# Substitutions in a nanobody against an HTH lysR-type domain-containing protein

The target is an HTH lysR-type domain-containing protein from Actinomycetes.

Target sequence: MLDLRRLMLLCELADLGTMTAVARNRRVTSSAVSQQLRVLEDEVDAVLFRRDGRTLRLTHSGEVLAEHARRVLQAVDTAMSAVAAIQDRTAGRVTLEAVS

Starting nanobody, numbered sequentially along the chain: QVQLVESGGGLVQPGGSLRLSCAASGSNFKFKPMGWYRQAPGKQRELVAHISAFGRTRYADSVKGRFTISRDNAKNTVYLQMNSLKPEDTAVYYCNEQDGFLPFPSFRDPDPEGSWGQGTQVTVSS

A model of the two together, with the target as the first chain:
């Protein structure tokens, strides 16, 4: 199942440039970052990064997915903000359950 | 490790304005939701304003229309512009960077996980 956390991880890699930089900011190992991104490759059935000498770099597919992933994450942010605005209303109207 | 340094607090008269700044040390600022919280003496810390990684904002009802949160990703800094200040706004103001895997604020958590600044005092007194 495509996971928003892995999409975010790909966006970070695209911007920070290295697994090590992403791992440092998340306080995890580079191996843990690489493992999650390989799960993402399986989810989308595509090669998203490959070894370039001693480093890993995004493929063209990886760059394309990162671009679209930013839009997906923005859409989720918009939806969550809209729900939060409903919960903050002082008129007492509360949505207790949602069925998709 | 993320470090957050607030500045811009002080003493101001009712109706006055202040601008708070919070400078973040860290390479991941642009992907993190940021927030301003405040705590008055003898009261619980409360949310003042949130800004998502994508710039979407949310305000406490008590400050809506008077306060504006903004961010500058080039400077790794989040701001709180406070206009029309009232004595009820007197508090220590804290900057928060939420520590999670997603770029979304935790709207329901009044004390989210993550990094906190040391606080800056805002006093509104006639």
């Amino acid at each position: 199942m495509l996971d928003l956390r892995r999409l975010m991880l790909l966006c970070e890699l695209a911007d920070l440039g290295t697994m090590t930089a992403v791992a440092r900011n998340r306080r995890v190992t580079s191996s843990a970052v690489s493992q999650q991104l390989r799960v993402l490759e399986d989810e989308v059935d595509a090669v998203l990064f490959r070894r370039d000498g001693r480093t890993l770099r995004l493929t063209h597919s990886g760059e394309v997915l990162a671009e679209h992933a930013r839009r997906v994450l923005q859409a989720v942010d918009t939806a969550m903000s809209a729900v939060a605005a409903i919960q903050d209303r002082t008129a007492g109207r509360v949505t207790l359950e949602a069925v998709s | 490790q993320v470090q957050l340094v607030e500045s811009g607090g002080g003493l101001v008269q009712p109706g006055g304005s202040l601008r708070l700044s919070c400078a973040a040390s860290g390479s991941n600022f642009k992907f993190k939701p940021m927030g301003w919280y405040r705590q008055a003496p003898g009261k619980q810390r409360e949310l003042v304003a949130h800004i998502s990684a994508f710039g979407r904002t949310r305000y406490a009802d008590s400050v809506k229309g008077r306060f504006t949160i903004s961010r500058d990703n080039a400077k790794n800094t989040v701001y709180l512009q406070m206009n029309s200040l009232k004595p009820e706004d007197t508090a220590v103001y804290y900057c928060n960077e939420q520590d999670g895997f997603l770029p979304f604020p935790s709207f329901r958590d009044p004390d989210p996980e993550g990094s906190w600044g040391q606080g800056t005092q805002v006093t509104v007194s006639s």

All structures and binding effects here are computed, and only experiments could confirm them.

## Round 1

In the nanobody, arginine 58 to lysine (CDR2) and leucine 102 to glutamine (CDR3) rank far lower than the start. Arg58 forms a salt bridge with target Asp88, and Leu102 rests against target Leu4 and Arg5. Lysine keeps the charge with less reach, while glutamine makes a greasy contact polar. Either could matter, but the variant has no reliable pose to inspect.

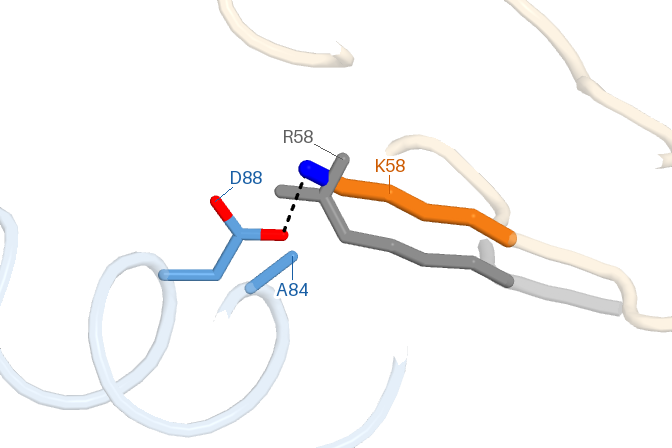
Arginine 58 to lysine near target Ala84 and Asp88, with the old side chain gray, the new one orange and target residues blue. Each close-up shows one of several predicted models, with close polar atoms joined by dashes; the text goes by what most predictions agree on, which may be fewer bonds.

## Round 2

With phenylalanine 31 to glutamine (CDR1) and phenylalanine 101 to tyrosine (CDR3), predicted affinity is much lower. Phe31 covers target Met8, Cys11, Glu12 and Asp15, while Phe101 meets target Arg5 and Arg26. Both positions become more polar, possibly weakening that packing, and no dependable complex emerges.

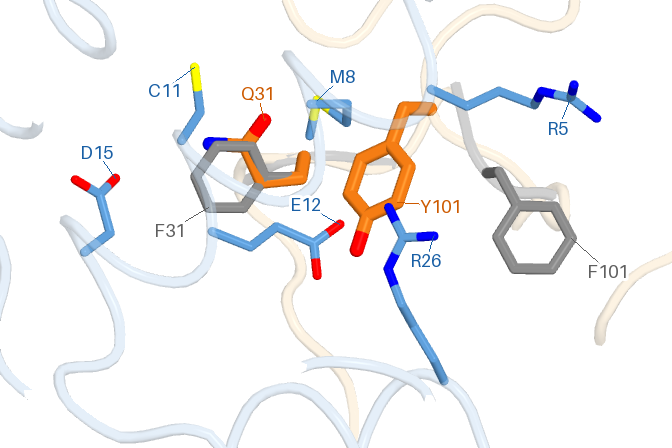
Both substitutions laid onto the earlier pose, near target Arg5, Met8, Cys11 and Arg26.

## Round 3

Serine 27 to asparagine (CDR1), glycine 100 to tyrosine and phenylalanine 104 to valine (both CDR3) are together expected to enhance affinity. Asn27 only grazes target Asn25. Where glycine made no steady contact, Tyr100 lies against target Met8 and Leu73 and hydrogen bonds to the Leu73 backbone. Phe104 had covered target Leu73, Val76, Asp77 and Met80, whereas the smaller valine touches Met80 and Ala84.

The pose shifts, bringing Phe101 onto target Leu4 and Met8 and giving Phe54 a backbone hydrogen bond to target Asp77. Tyr100 seems to take over the Leu73 patch from Phe104, though no substitution is isolated. This becomes the running best.

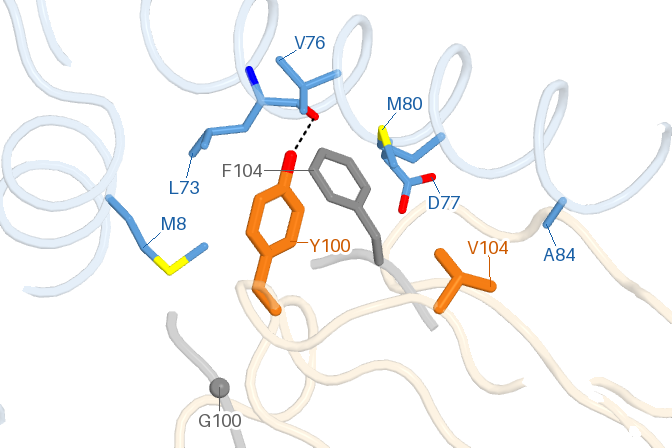
Glycine 100 to tyrosine and phenylalanine 104 to valine near target Met8, Leu73 and Met80, with the old binder laid onto the new pose.

## Round 4

Arginine 56 to serine (CDR2) with tyrosine 100 to glycine is predicted to bind far more weakly. Ser56 trades arginine's hydrogen bond to target Thr78 for bonds to target Asp77 and Ser81. Gly100 loses the ring's contacts, the pose moves, and Phe54 loses its backbone bond. With neither position 100 nor 104 aromatic, target Leu73 is probably poorly covered.

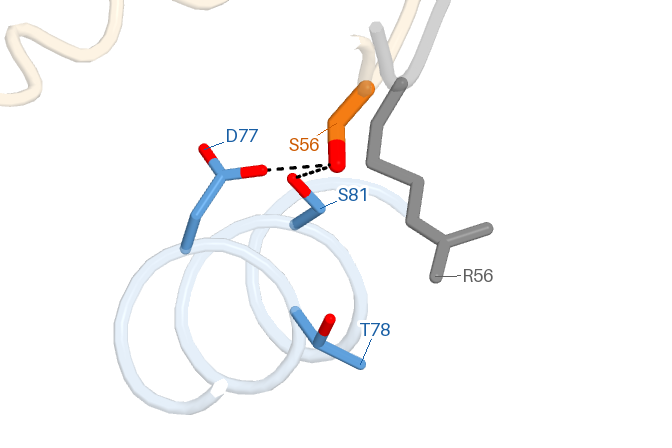
Arginine 56 to serine beside target Asp77, Thr78 and Ser81.

## Round 5

Phenylalanine 101 to glutamate plus arginine 108 to tyrosine, both in CDR3, is predicted to impair binding severely. The resulting pose is uncertain. Glutamate puts a charge where a ring met target Leu4, Arg5 and Met8, and tyrosine may not reproduce Arg108's hydrogen bond to target Thr95.

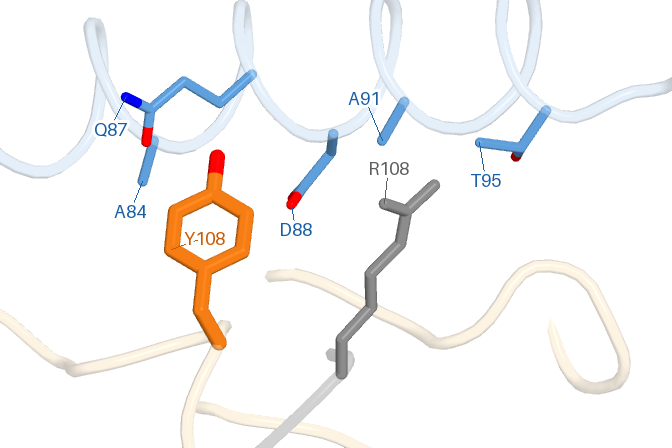
Arginine 108 to tyrosine laid onto the earlier pose, near target Ala91 and Thr95.

## Round 6

Tyrosine 100 to phenylalanine and phenylalanine 101 to leucine rank far below the running best. Phe100 keeps target Met8 and Leu73 and adds Val76 and Asp77, but lacks the hydroxyl, and the bond to the Leu73 backbone disappears. Leu101 no longer reaches target Leu4. The hydrogen bonds from Phe54 and Arg108 also go, suggesting that hydrophobicity alone is not enough here.

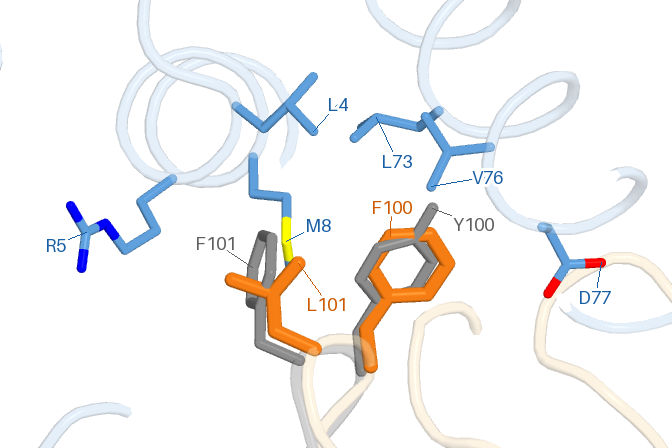
Tyrosine 100 to phenylalanine and phenylalanine 101 to leucine, near target Leu4, Met8 and Leu73.

## Round 7

Phenylalanine 31 to alanine with valine 104 to asparagine is expected to reduce affinity sharply. Alanine removes the ring from target Met8 and Cys11, and asparagine brings an amide to the nonpolar target Met80 and Ala84. Lost hydrophobic contact is plausible, though the model cannot place this variant reliably.

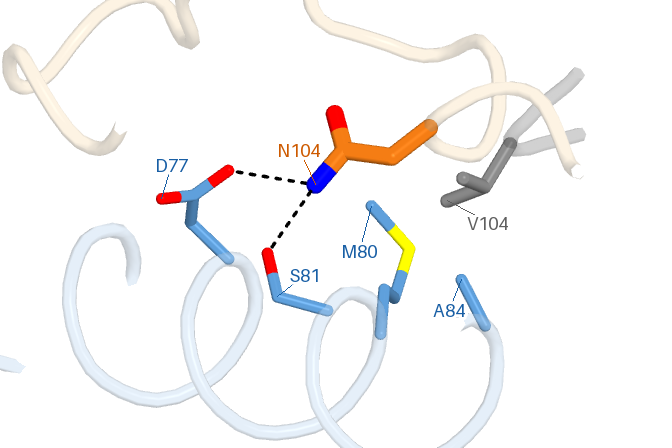
Valine 104 to asparagine near target Met80 and Ala84.

## Round 8

For phenylalanine 31 to tyrosine and proline 33 to alanine, both in CDR1, predicted affinity is higher. Tyr31 stays against target Met8 and adds hydrogen bonds to target Asp15 and Arg70, while Asn28 gains one to target Glu12. A hydroxyl-bearing ring seems suited to this border between nonpolar and charged residues. Position 33 makes no steady contact either way, but could affect loop shape. Both substitutions enter the running best.

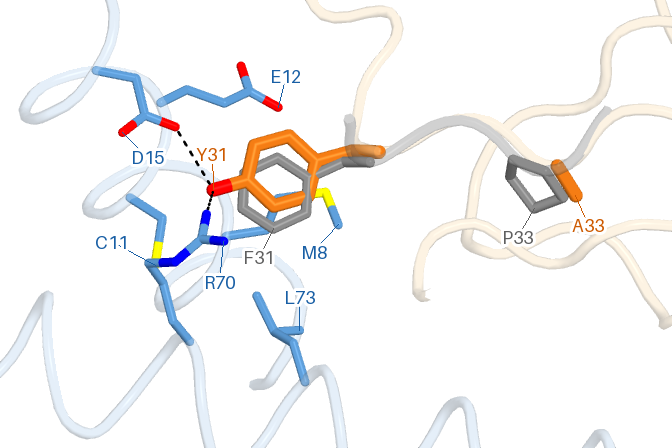
Phenylalanine 31 to tyrosine and proline 33 to alanine, with target Met8, Asp15 and Arg70.

## Round 9

Serine 52 to asparagine (CDR2), tyrosine 100 to glycine and valine 104 to phenylalanine rank much lower, without a trustworthy pose. The CDR3 pair restores the starting residues, giving up Tyr100's bond to the target backbone. Asparagine may also be too long to replace Ser52's hydrogen bond to target Asp77.

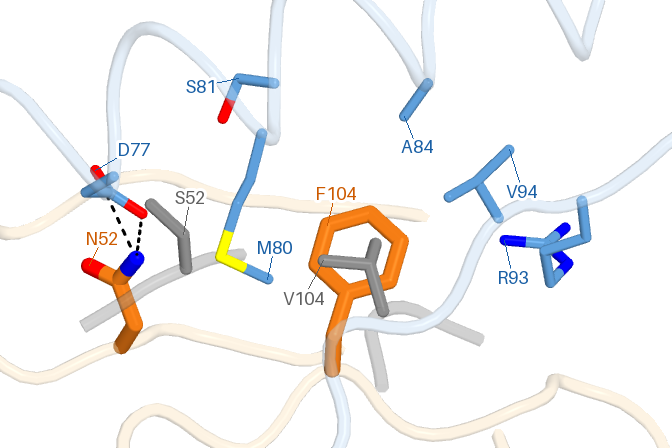
Serine 52 to asparagine and valine 104 to phenylalanine, near target Asp77, Met80 and Ala84.

## Round 10

Tyrosine 31 to asparagine with aspartate 99 to alanine (CDR3) is predicted to bind much more weakly. No clear pose results. Asp99 has no steady contact here, so suspicion falls on asparagine, which is probably too short to cover target Met8 while reaching Asp15 and Arg70.

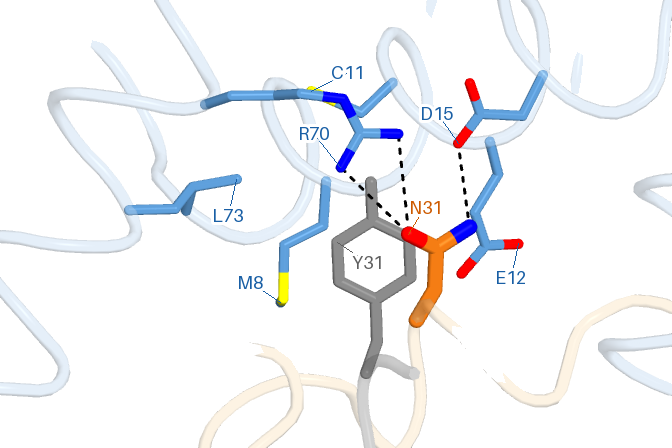
Tyrosine 31 to asparagine near target Met8, Asp15 and Arg70.

## Round 11

Asparagine 28 to threonine (CDR1) with arginine 56 to serine is predicted to bind more tightly. Thr28 gives up the hydrogen bond to target Glu12 but still touches it, adds contact with target Leu16 and bonds to target Asn25. Threonine's methyl and hydroxyl plausibly suit this mixed surface. Ser56 only brushes target Thr78 and Ser81, where arginine had rested. Elsewhere, Gln1 bonds to target Arg27 and Asp99 forms a salt bridge with target Arg26.

This is the new running best. Since Ser56 is tolerated here, round 4's drop more likely came from losing Tyr100.

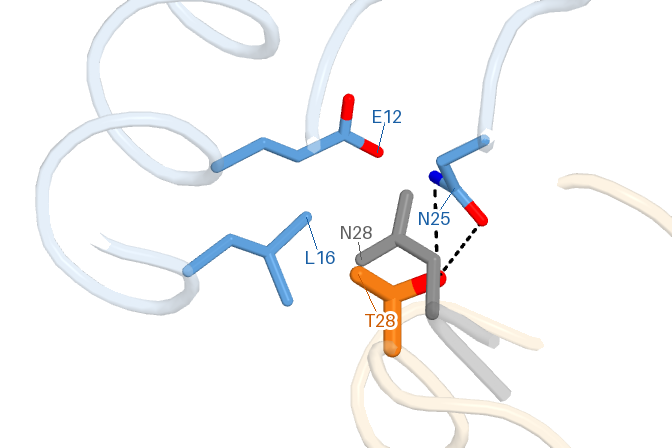
Asparagine 28 to threonine beside target Glu12, Leu16 and Asn25.

## Round 12

Serine 52 to asparagine, phenylalanine 101 to glutamate and valine 104 to alanine are expected to reduce affinity greatly. Contacts with target Asp77, the Leu4 and Met8 patch, and Ala84 are all at stake, and the uncertain pose cannot show which matters most.

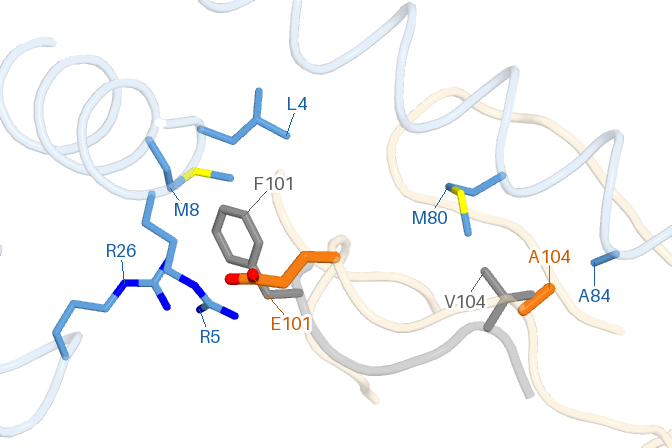
Phenylalanine 101 to glutamate and valine 104 to alanine laid onto the earlier pose, near target Leu4, Met8 and Ala84.

## Round 13

Predicted affinity is far lower with threonine 28 to histidine and phenylalanine 54 to leucine (CDR2). Histidine may crowd Thr28's site, and leucine lacks the flat face Phe54 lays across target Leu73, Gln74 and Asp77. No credible complex is available to check either idea.

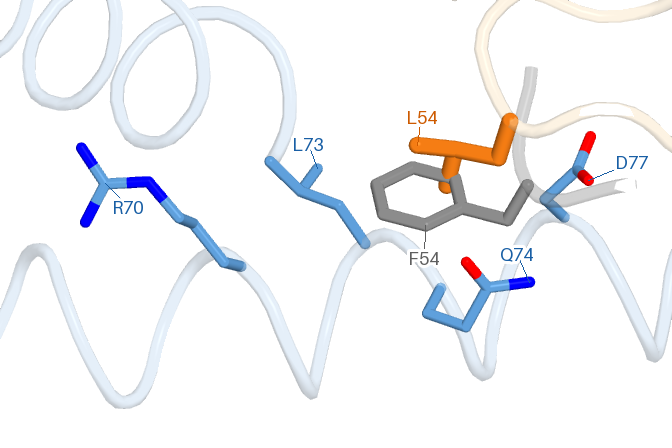
Phenylalanine 54 to leucine near target Leu73, Gln74 and Asp77.

## Round 14

Phenylalanine 54 to alanine and arginine 58 to tryptophan rank far lower, with the pose unresolved. Alanine removes the ring over target Leu73, and neutral tryptophan cannot keep the salt bridge to target Asp88.

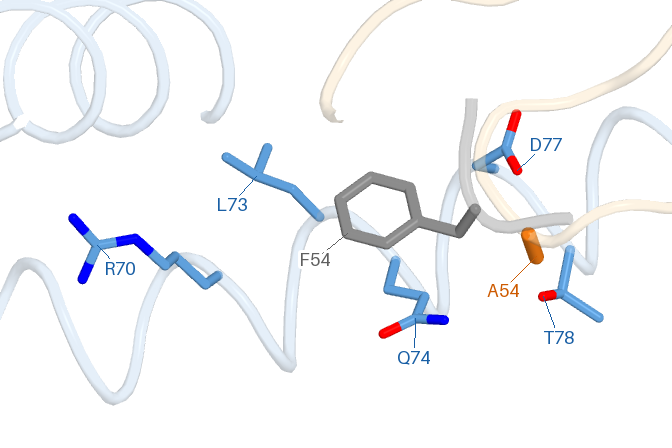
Phenylalanine 54 to alanine near target Leu73, Gln74 and Asp77.

## Round 15

Serine 52 to asparagine, tyrosine 100 to phenylalanine and phenylalanine 101 to tryptophan are predicted to impair binding heavily. The binder's placement is doubtful. Both CDR3 positions stay aromatic, but Phe100 has no hydroxyl to offer the target's Leu73 backbone, and tryptophan may be too bulky beside target Met8. Ser52's bond is again at risk.

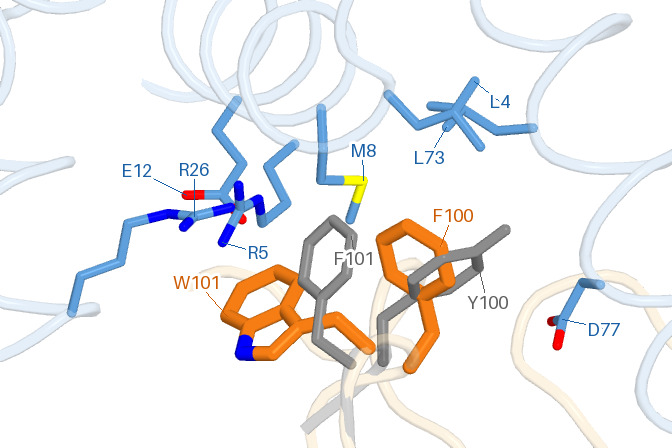
Tyrosine 100 to phenylalanine and phenylalanine 101 to tryptophan, near target Leu4, Met8 and Leu73.

## Round 16

Lysine 30 to arginine (CDR1), serine 52 to glutamate and arginine 58 to tryptophan give much lower predicted affinity and no settled pose. Lys30 pairs with target Asp15 but sits near the like-charged Arg70, a tension arginine would keep. Glu52 probably repels target Asp77, and Trp58 forfeits the salt bridge to target Asp88.

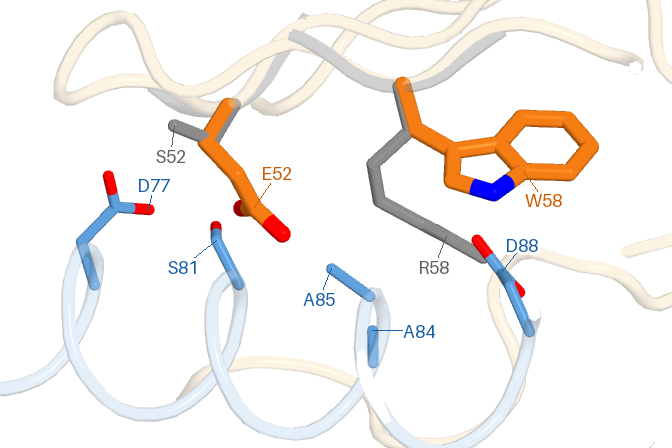
Serine 52 to glutamate and arginine 58 to tryptophan laid onto the earlier pose, near target Asp77 and Asp88.

## Round 17

Alanine 53 to arginine (CDR2), tyrosine 100 to histidine and arginine 108 to lysine rank far lower. Ala53 just skims target Asp77, where arginine may not fit. Histidine is shorter and more polar than Tyr100, and lysine may miss Arg108's bonds to target Thr95 and the Ala91 backbone. Without a reliable pose, these remain guesses.

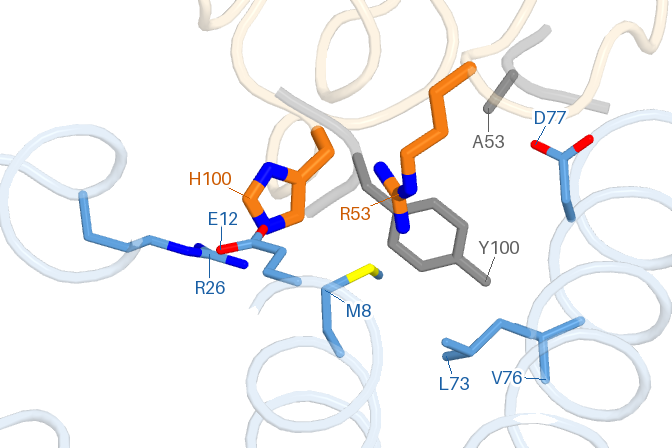
Alanine 53 to arginine and tyrosine 100 to histidine, near target Met8, Leu73 and Asp77.

## What the predictions favor

The best design comes from round 11, carries the substitutions of rounds 3, 8 and 11, and ranks far above the start, with a confidently modelled interface.

Final sequence: QVQLVESGGGLVQPGGSLRLSCAASGNTFKYKAMGWYRQAPGKQRELVAHISAFGSTRYADSVKGRFTISRDNAKNTVYLQMNSLKPEDTAVYYCNEQDYFLPVPSFRDPDPEGSWGQGTQVTVSS

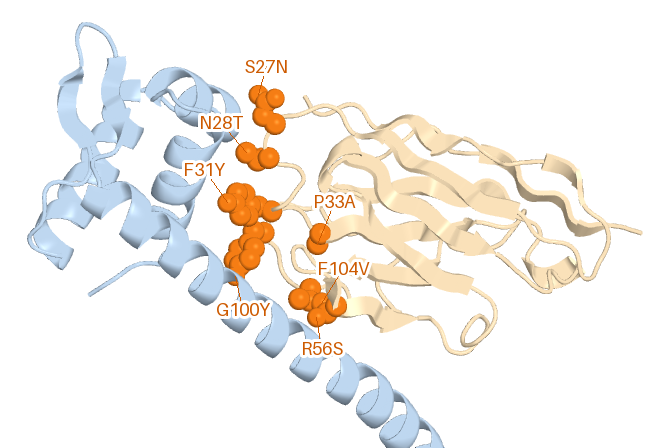
The final complex, with the target pale blue, the binder pale orange and side chains that differ from the start as orange spheres.

Substitutions always came in groups, so preferences at single positions are inferences. The predictions favor aromatic rings over the target's Leu4, Met8 and Leu73: phenylalanine at binder positions 54 and 101, and tyrosine at 31 and 100, where hydrogen bonds accompany the packing. Alongside Tyr100, valine suits position 104 near target Ala84.

Around this core, they favor small hydroxyl side chains, with Ser52 facing target Asp77 and Thr28 facing target Asn25. Longer polar residues hold the edges: binder Lys30, Arg58, Asp99 and Arg108 meet target Asp15, Asp88, Arg26 and Thr95, respectively. Position 56 does not appear to need arginine.

The changes to avoid are shrinking the core rings or giving them a charge, dropping either tyrosine hydroxyl, enlarging Ser52 and replacing Arg58.